# Reading a minibinder's interface with an rRNA methyltransferase

A histidine sits among the valines and isoleucines of a β-strand in our target, the 16S rRNA (Adenine1518-N6/adenine1519-N6)-dimethyltransferase from Hyphomicrobiales. Every structure and outcome here is computed, and none comes from an experiment.

Target: MFQREVAKRITATPHSPHYGRLSVLIGWRAIAKIAFDVPPQAFTPIPKVTSSVVHIIPRPQPLSCSTQKLSLVTKAAFGQKRKMLRQSLKTIGGEILLEKSGIDGTRRAETLSISEFVSLANLVI

Starting binder: MSRPLYVKIYERDDGELFIFLADSLEAAEELVERIRASGEEIRPAVDGELAREILRAIREYVGAELESGLSVRDVTDEELREVARSR

Predicted structure:
Amino acid sequence: MFQREVAKRITATPHSPHYGRLSVLIGWRAIAKIAFDVPPQAFTPIPKVTSSVVHIIPRPQPLSCSTQKLSLVTKAAFGQKRKMLRQSLKTIGGEILLEKSGIDGTRRAETLSISEFVSLANLVI
Amino acid sequence: MSRPLYVKIYERDDGELFIFLADSLEAAEELVERIRASGEEIRPAVDGELAREILRAIREYVGAELESGLSVRDVTDEELREVARSR
């Protein structure tokens, strides 16, 4: 079960309930899709062994970004459920980042595109 | 209450990657066999900056956002061959 949850978070897009840190940290450099799942054997009781394959296609021209800064921004942005960005980014000086990027601080992290996260990250000092 | 998450990253000659995520070594072996049967020529990602960053991101996510006690294990090819031999 955790393997499939991780696979969904790697491959999620904005507004998906699975969209989060993993989605951004992988998606800024690659297109990710679930290639296939191996379902549990259909018995009663059901075996707990499951697995997934995620296909990763590196972007030929990825946005320029520091992995460390993107990790910092996504950790803050997704770390406080149901909070506006202006609240969740407070610990990293988010008011200035939001102002300089032009991103509306009333939005929640789940609505931001990968390019918007990269814009925030590139403004981190 | 914690379970290992088995992770292995393979690459194809064109630079595309495949992340194998499994709840057990047996499940990981079945994925590898399925990919080999499909005709894909893949090998462990050994020099991939992208592969290393993906694994790091998964470890951080698991350690920070999932229940404590879930561990990420990088599965070796020898471990997979051993499971296959036991079948």
């Amino acid at each position: 079960m955790f393997q499939r949850e991780v696979a969904k978070r790697i491959t999620a897009t904005p507004h998906s309930p699975h969209y989060g840190r993993l989605s951004v940290l992988i998606g800024w450099r690659a297109i990710a899709k679930i290639a296939f799942d191996v379902p549990p054997q259909a018995f009663t009781p059901i075996p707990k062994v499951t697995s997934s394959v995620v296909h990763i296609i590196p972007r030929p021209q990825p946005l320029s970004c520091s992995t460390q800064k993107l990790s910092l921004v996504t950790k803050a942005a997704f770390g406080q459920k149901r909070k506006m960005l202006r609240q969740s980014l407070k610990t990293i000086g988010g008011e200035i980042l939001l102002e300089k990027s032009g991103i509306d601080g009333t939005r929640r992290a789940e609505t931001l595109s990968i390019s918007e996260f990269v814009s925030l990250a590139n403004l981190v000092i | 209450m914690s379970r290992p998450l088995y992770v292995k990253i393979y690459e194809r000659d064109d630079g595309e990657l495949f992340i194998f995520l499994a709840d057990s070594l047996e499940a990981a072996e079945e994925l590898v066999e399925r990919i080999r049967a499909s005709g894909e020529e893949i090998r462990p990602a050994v020099d991939g900056e992208l592969a290393r960053e993906i694994l790091r991101a998964i470890r951080e996510y698991v350690g920070a956002e999932l229940e404590s006690g879930l561990s990420v294990r990088d599965v070796t090819d020898e471990e997979l061959r051993e499971v296959a031999r036991s079948r």

The 87-residue binder pairs its second strand with that target strand and adds contacts from two helices. Mutated residues are always the binder's, and the partners they touch are the target's. Each variant is built on and compared with the reference, the best design so far.

## Variant 1

Q: Binder Phe18 touches target Val53 and His55, Leu21 meets Gln3, Val6 and Ala7, and Leu31 lies against Phe36, Val38 and Val53. Arg3 has no steady partner. How does Arg3Gln/Phe18His/Leu21Val/Leu31Tyr alter recognition?

A: Predicted recognition worsens greatly. Val21 loses Ala7, and Tyr31 trades Phe36 and Val38 for a hydrogen bond to Asp37. Poorer nonpolar packing may be responsible.

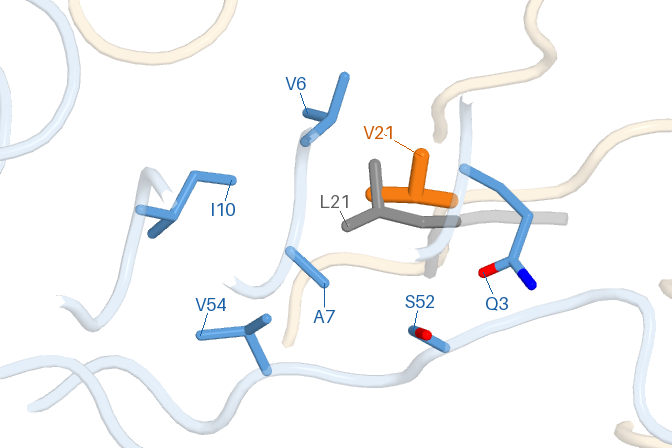
Leu21Val near target Gln3, Val6 and Ala7, with the old side chain gray, the new orange and target residues blue. Each close-up shows one of several predicted models, with close polar atoms joined by dashes; the description keeps to bonds found in a majority of the models.

## Variant 2

Q: Leu17 pairs with target Ile56, Ser24 grazes Val49, and Leu50 rests on Arg29 and Pro58. Where does Leu17Gln/Ser24Asn/Leu50Phe rank?

A: Below the reference in predicted binding. Phe50 adds Ala30 and Ile56, but binder Ile54 loses Ile56. Gln17 keeps its backbone pairing, though its polar amide may suit that greasy neighbour poorly.

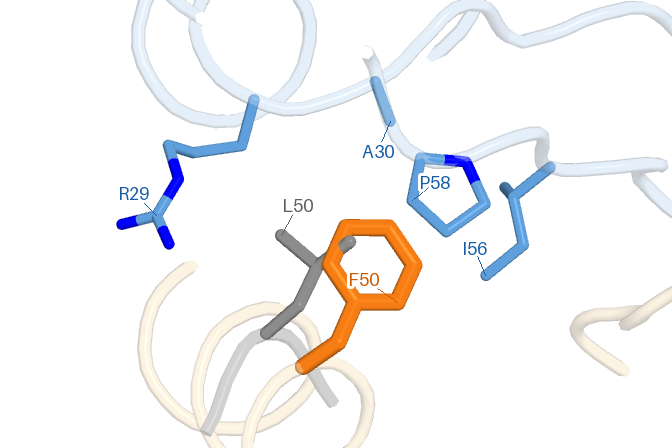
Leu50Phe beside target Arg29, Ala30, Ile56 and Pro58.

## Variant 3

Q: Glu16 hydrogen-bonds to target His55, Asp23 to Met1 and Thr50, and Tyr61 to Arg9. Is Arg3Pro/Glu16Gln/Asp23Pro/Tyr61Phe worse at binding?

A: No, it is predicted to be equivalent. Gln16 keeps its bond, Phe61 still packs against Arg9, and Pro23 reaches Pro47 and Val49. New packing may offset the lost hydrogen bonds.

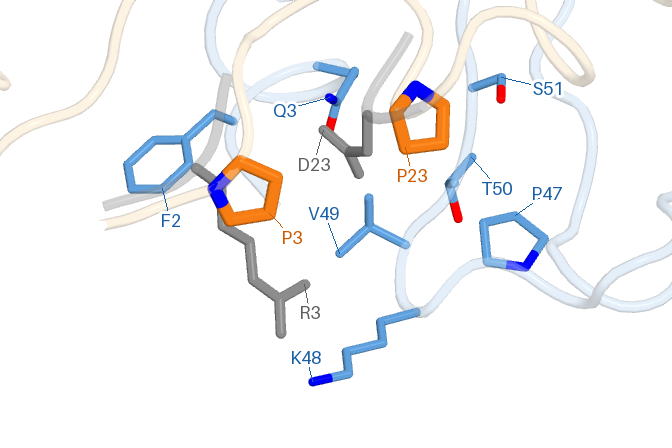
Asp23Pro and Arg3Pro with target Phe2, Gln3, Pro47 and Val49.

## Variant 4

Q: Strand residue Ile19 touches target Val54 and Ile56, helical Ala57 meets Leu25, and loop residue Glu67 has no steady partner. What does Ile19Val/Ala57Leu/Glu67Pro do to binding?

A: It strengthens predicted binding and becomes the reference. Val19 keeps its backbone bond to Val54, Leu57 offers Leu25 a larger side chain, and Pro67 reaches Phe2. Together they plausibly bury more nonpolar surface.

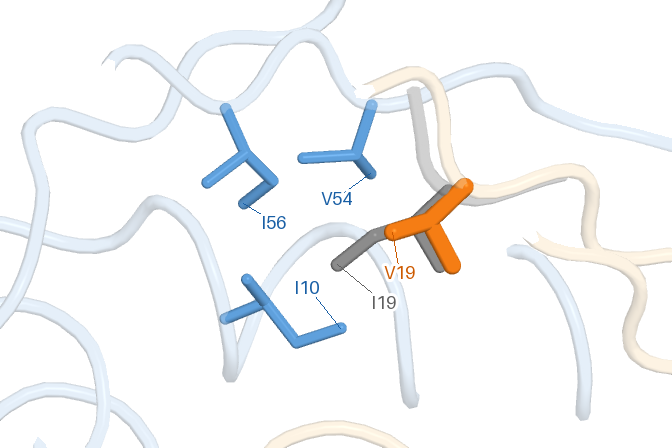
Ile19Val beside target Ile10, Val54 and Ile56.

## Variant 5

Q: Glu16 bonds to target His55, Ile35 brushes Val53, and Ala64 makes no lasting contact. Is binding stronger or weaker with Glu16Gln/Ile35Val/Ala64Glu?

A: Neither; the prediction is about equal. Val35 packs against Phe36 and Val53, and Glu64 forms a salt bridge with Arg21, perhaps gaining little because water competes for both charges.

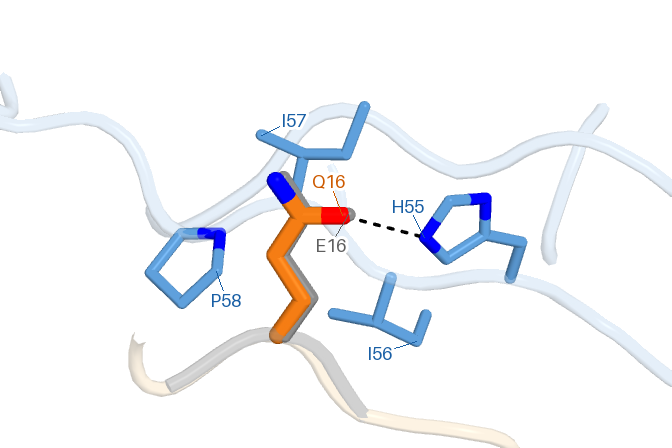
Glu16Gln beside target His55 and Ile57.

## Variant 6

Q: Glu16 bonds to target His55, Leu21 touches Gln3, Val6 and Ala7, and Leu66 meets Phe2. Is Glu16Met/Leu21Phe/Leu66Asp an improvement or a regression?

A: A predicted regression. Phe21 extends to Ile10 and Val54, but Met16 loses the hydrogen bond and Asp66 sets a charge against Phe2. Crowding or mismatched polarity could outweigh the added contacts.

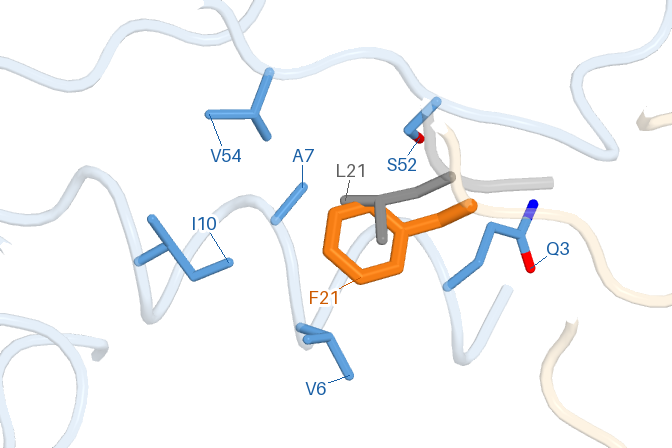
Leu21Phe among target Gln3, Val6, Ala7, Ile10 and Val54.

## Variant 7

Q: Phe18 covers target Val53 and His55, Leu21 pairs with Ser52, and Leu57 touches Leu25. How does Phe18Pro/Leu21Ser/Leu57Phe alter recognition?

A: Predicted recognition worsens sharply, and the binder cannot be placed reliably. Proline in mid-strand may disrupt pairing, but there are no dependable contacts to confirm that.

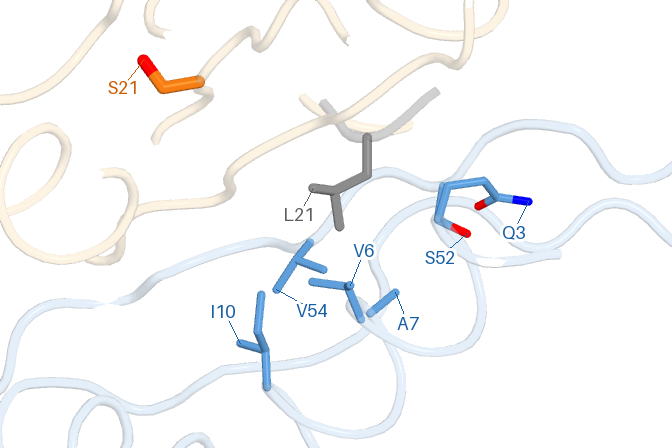
Leu21Ser, overlaid on the earlier design's pose, near target Gln3, Val6 and Ser52.

## Variant 8

Q: Leu31 lies along target Ser51 to Val53, Ile35 grazes Val53, Leu50 meets Arg29 and Pro58, and Pro67 touches Phe2. Where does Leu31Phe/Ile35Leu/Leu50His/Pro67Asp rank?

A: Below the reference, as modelled. Phe31 and Leu35 reach Phe36, but His50 loses Pro58 and Asp67 leaves Phe2. Those nonpolar losses may dominate.

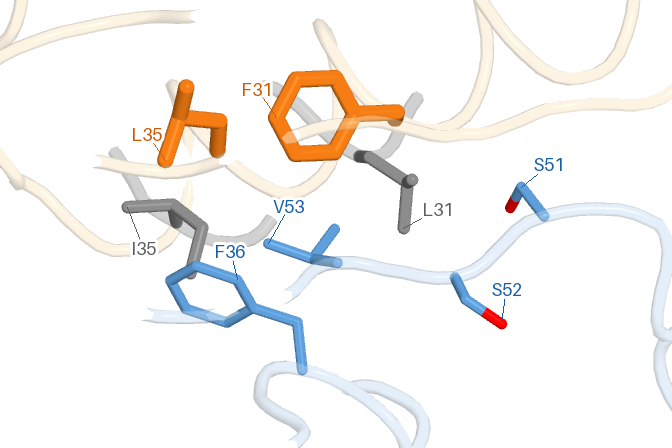
Leu31Phe and Ile35Leu beside target Phe36 and Val53.

## Variant 9

Q: Loop residue Asp23 now touches only target Gln3, while Lys8 and Glu30 lack steady partners. Is Lys8Ala/Asp23Pro/Glu30Gln worse at binding?

A: No, it is predicted to be better, and all three mutations carry forward. Pro23 adds Pro47 and Val49, while Gln30 meets Phe43 and bonds to the Thr44 backbone. Engaging this target loop may help, though Pro23 also appears in the neutral variant 3.

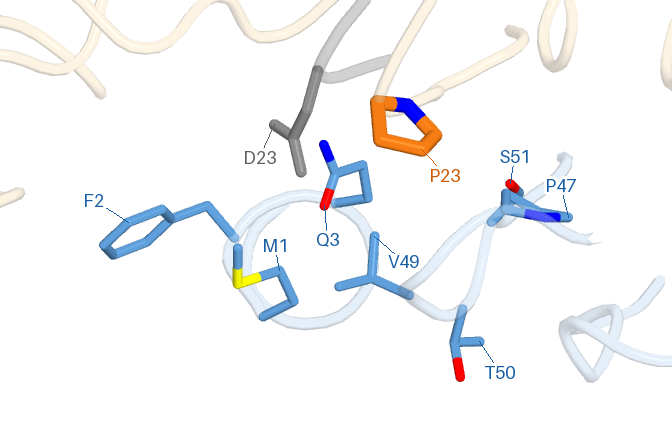
Asp23Pro near target Gln3, Pro47 and Val49.

## Variant 10

Q: Phe18 rests on target Val53 and His55, Val19 on Ile56, and Leu57 on Leu25. What does Phe18His/Val19Thr/Leu57Ile do to binding?

A: It greatly weakens predicted binding. The binder shifts, and although Ile57 adds Ile26, His18 loses His55 and Thr19 loses Ile56. A more polar strand probably fits this surface poorly.

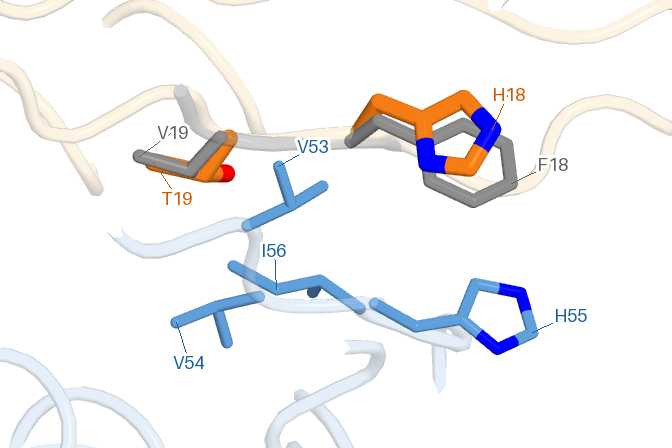
Val19Thr and Phe18His along target Val53 to Ile56.

## Variant 11

Q: Pro4 grazes target Gln3, Glu16 bonds to His55, and Ile35 touches Phe36 and Val53. Leu21 meets Gln3, Val6 and Ala7 and pairs with Ser52. Is binding stronger or weaker with Pro4Ile/Glu16Gln/Leu21Pro/Ile35Val?

A: Stronger by prediction, making this the reference. Pro21, lacking a backbone NH, gives up the Ser52 bond and touches only Gln3, while Ile4 has no steady partner. The contacts do not explain the gain; a stiffer backbone is one possibility.

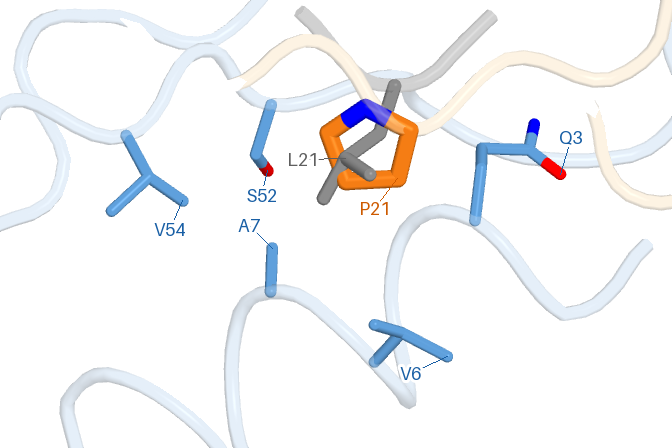
Leu21Pro near target Gln3, Val6, Ala7 and Ser52.

## Variant 12

Q: In the first strand, Leu5 touches target Gln3 and Val6, and Arg12 brushes His55. Helical Leu57 meets Leu25. Is Leu5Val/Arg12Met/Leu57Met an improvement or a regression?

A: A computed regression. Met57 adds Ile26, but Met12 leaves His55 and Val5 loses Val6, perhaps because valine is too short.

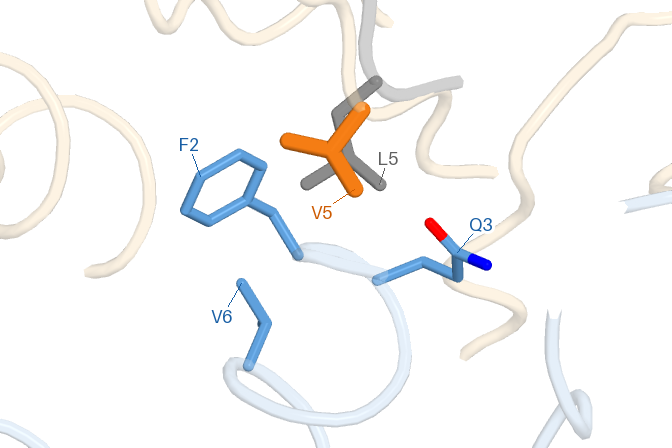
Leu5Val beside target Phe2, Gln3 and Val6.

## Variant 13

Q: Phe20 touches target Val53, Pro21 meets Gln3, Ile58 covers Val6 and Ile10, and Pro67 meets Phe2. How does Phe20Tyr/Pro21Gly/Ile58Leu/Pro67Ile alter recognition?

A: Modelled recognition becomes far worse. Gly21 restores the Ser52 bond and Tyr20 keeps Val53, but Leu58 loses Val6 and Ile67 leaves Phe2. Lost packing and added flexibility may both contribute.

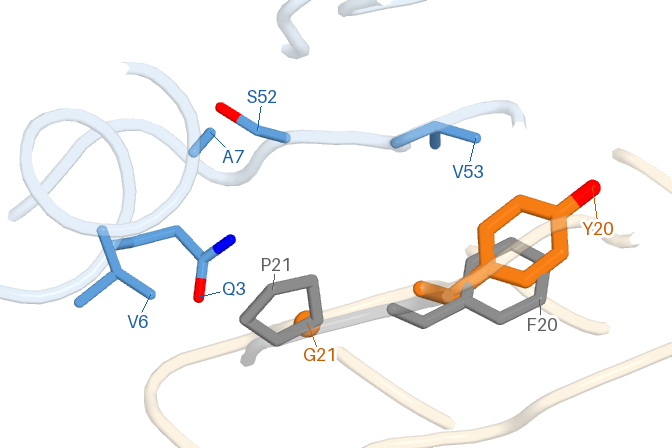
Pro21Gly and Phe20Tyr near target Gln3, Ser52 and Val53.

## Variant 14

Q: Gln16 bonds to target His55, Pro23 touches Gln3 and Pro47, and Tyr61 bonds to Glu5 and Arg9. Where does Gln16Glu/Pro23Asp/Tyr61Phe rank?

A: Level with the reference in predicted binding. Glu16 and Asp23 keep the same partners, and binder Glu65 gains a salt bridge to Arg9. Phe61 still packs against Val6, Arg9 and Leu22, suggesting the hydroxyl is dispensable.

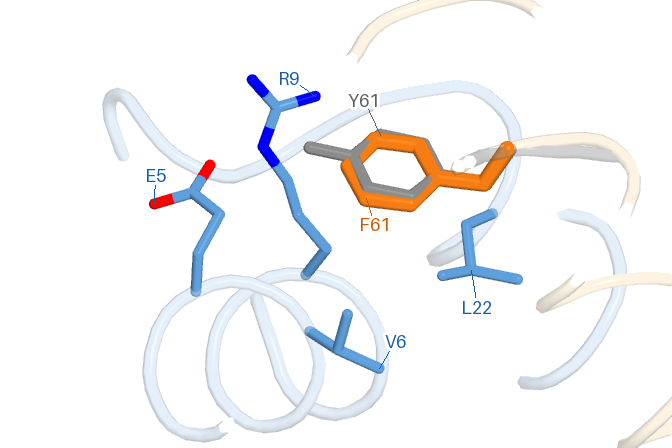
Tyr61Phe among target Glu5, Val6, Arg9 and Leu22.

## Variant 15

Q: Glu26 skims target Thr44, Gln30 touches Phe43, and Leu50 meets Arg29 and Pro58. Is Glu26Asp/Gln30Met/Leu50Tyr worse at binding?

A: No, computed binding is equivalent. Met30 adds Ala42 and Tyr50 adds Ala30, possibly balancing losses such as binder Glu49's salt bridge to Arg29.

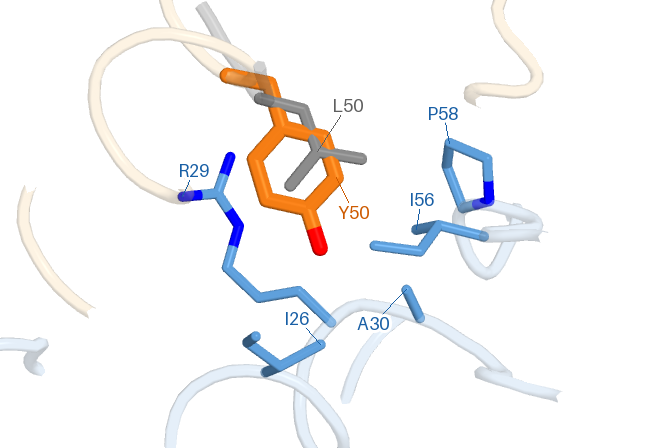
Leu50Tyr beside target Arg29, Ala30 and Pro58.

## Variant 16

Q: Phe18 touches target His55, Pro23 meets Gln3 and Pro47, and Leu66 and Pro67 share Phe2. What does Phe18Tyr/Pro23Thr/Leu66Asp/Pro67Glu do to binding?

A: It weakens predicted binding. Tyr18 keeps His55, and Thr23 trades Pro47 for Phe2. Asp66 pairs with Arg9, but both new acids leave Phe2, and Glu67 approaches Glu5, where repulsion is likely.

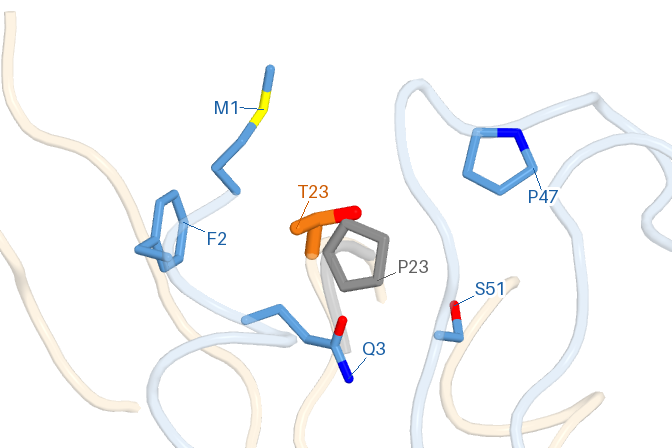
Pro23Thr near target Phe2, Gln3 and Pro47.

## Variant 17

Q: Phe18 touches target His55, Val19 meets Ile56, Glu60 forms a salt bridge with Arg21, and Leu66 covers Phe2. Is Phe18Val/Val19Leu/Glu60Tyr/Leu66Ile an improvement or a regression?

A: A predicted regression. Leu19 adds packing against Val54 and Ile66 reaches Arg9, but Tyr60 loses the salt bridge and binder Gln16 leaves His55. Either loss could matter.

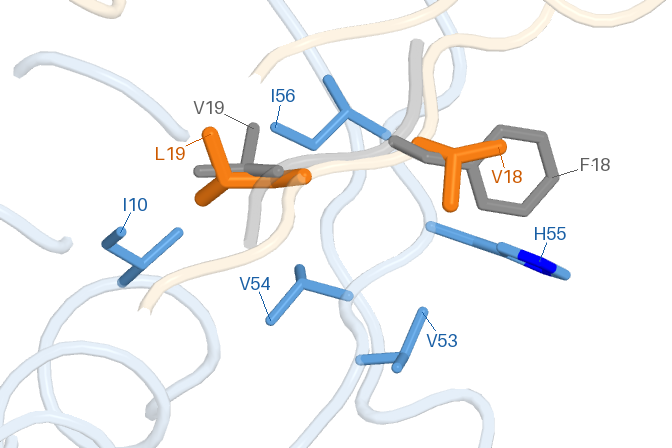
Val19Leu and Phe18Val with target Ile10 and Val53 to Ile56.

## What the target wants

The best design is variant 11, which inherits the mutations of variants 4 and 9 and is predicted to bind far better than the start.

Final binder: MSRILYVAIYERDDGQLFVFPAPSLEAAEQLVERVRASGEEIRPAVDGELAREILRLIREYVGAELPSGLSVRDVTDEELREVARSR

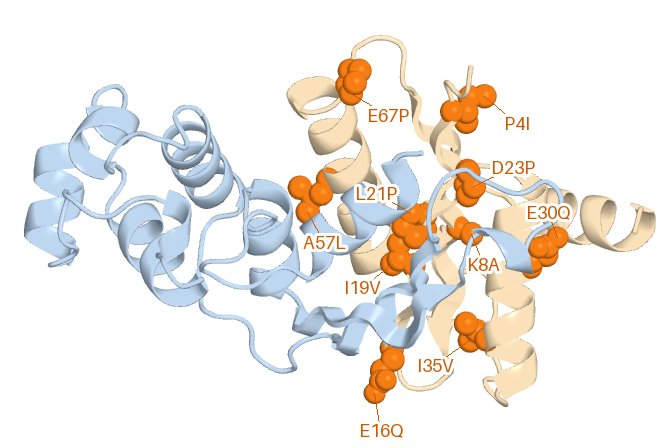
The final complex, with the target pale blue, the binder pale orange and side chains that differ from the start as orange spheres.

Mutations always come in groups here, so preferences at single positions are inferences. The predictions favor a binder strand whose Leu17 and Val19 make backbone bonds with target Ile56 and Val54, with Phe18 against His55 and Phe20 against Val53. Every variant replacing Phe18 fares worse. At binder position 21, proline is the only replacement found in an improved variant.

Around that strand, they favor nonpolar side chains that fit: binder Leu5 on target Val6, Leu31 on Val38 and Phe43, Leu57 on Leu25, Ile58 on Val6 and Ile10, and Leu66 and Pro67 on Phe2. Binder Glu49 and Glu60 complement target Arg29 and Arg21. The binder appears to tolerate Glu or Gln at 16, Pro or Asp at 23, Gln or Met at 30, and Tyr or Phe at 61.

The predictions disfavor polar side chains at binder positions 17 to 19, aromatic rings at 21 and 31, and acids at 66 and 67. Added contacts alone do not guarantee stronger predicted binding.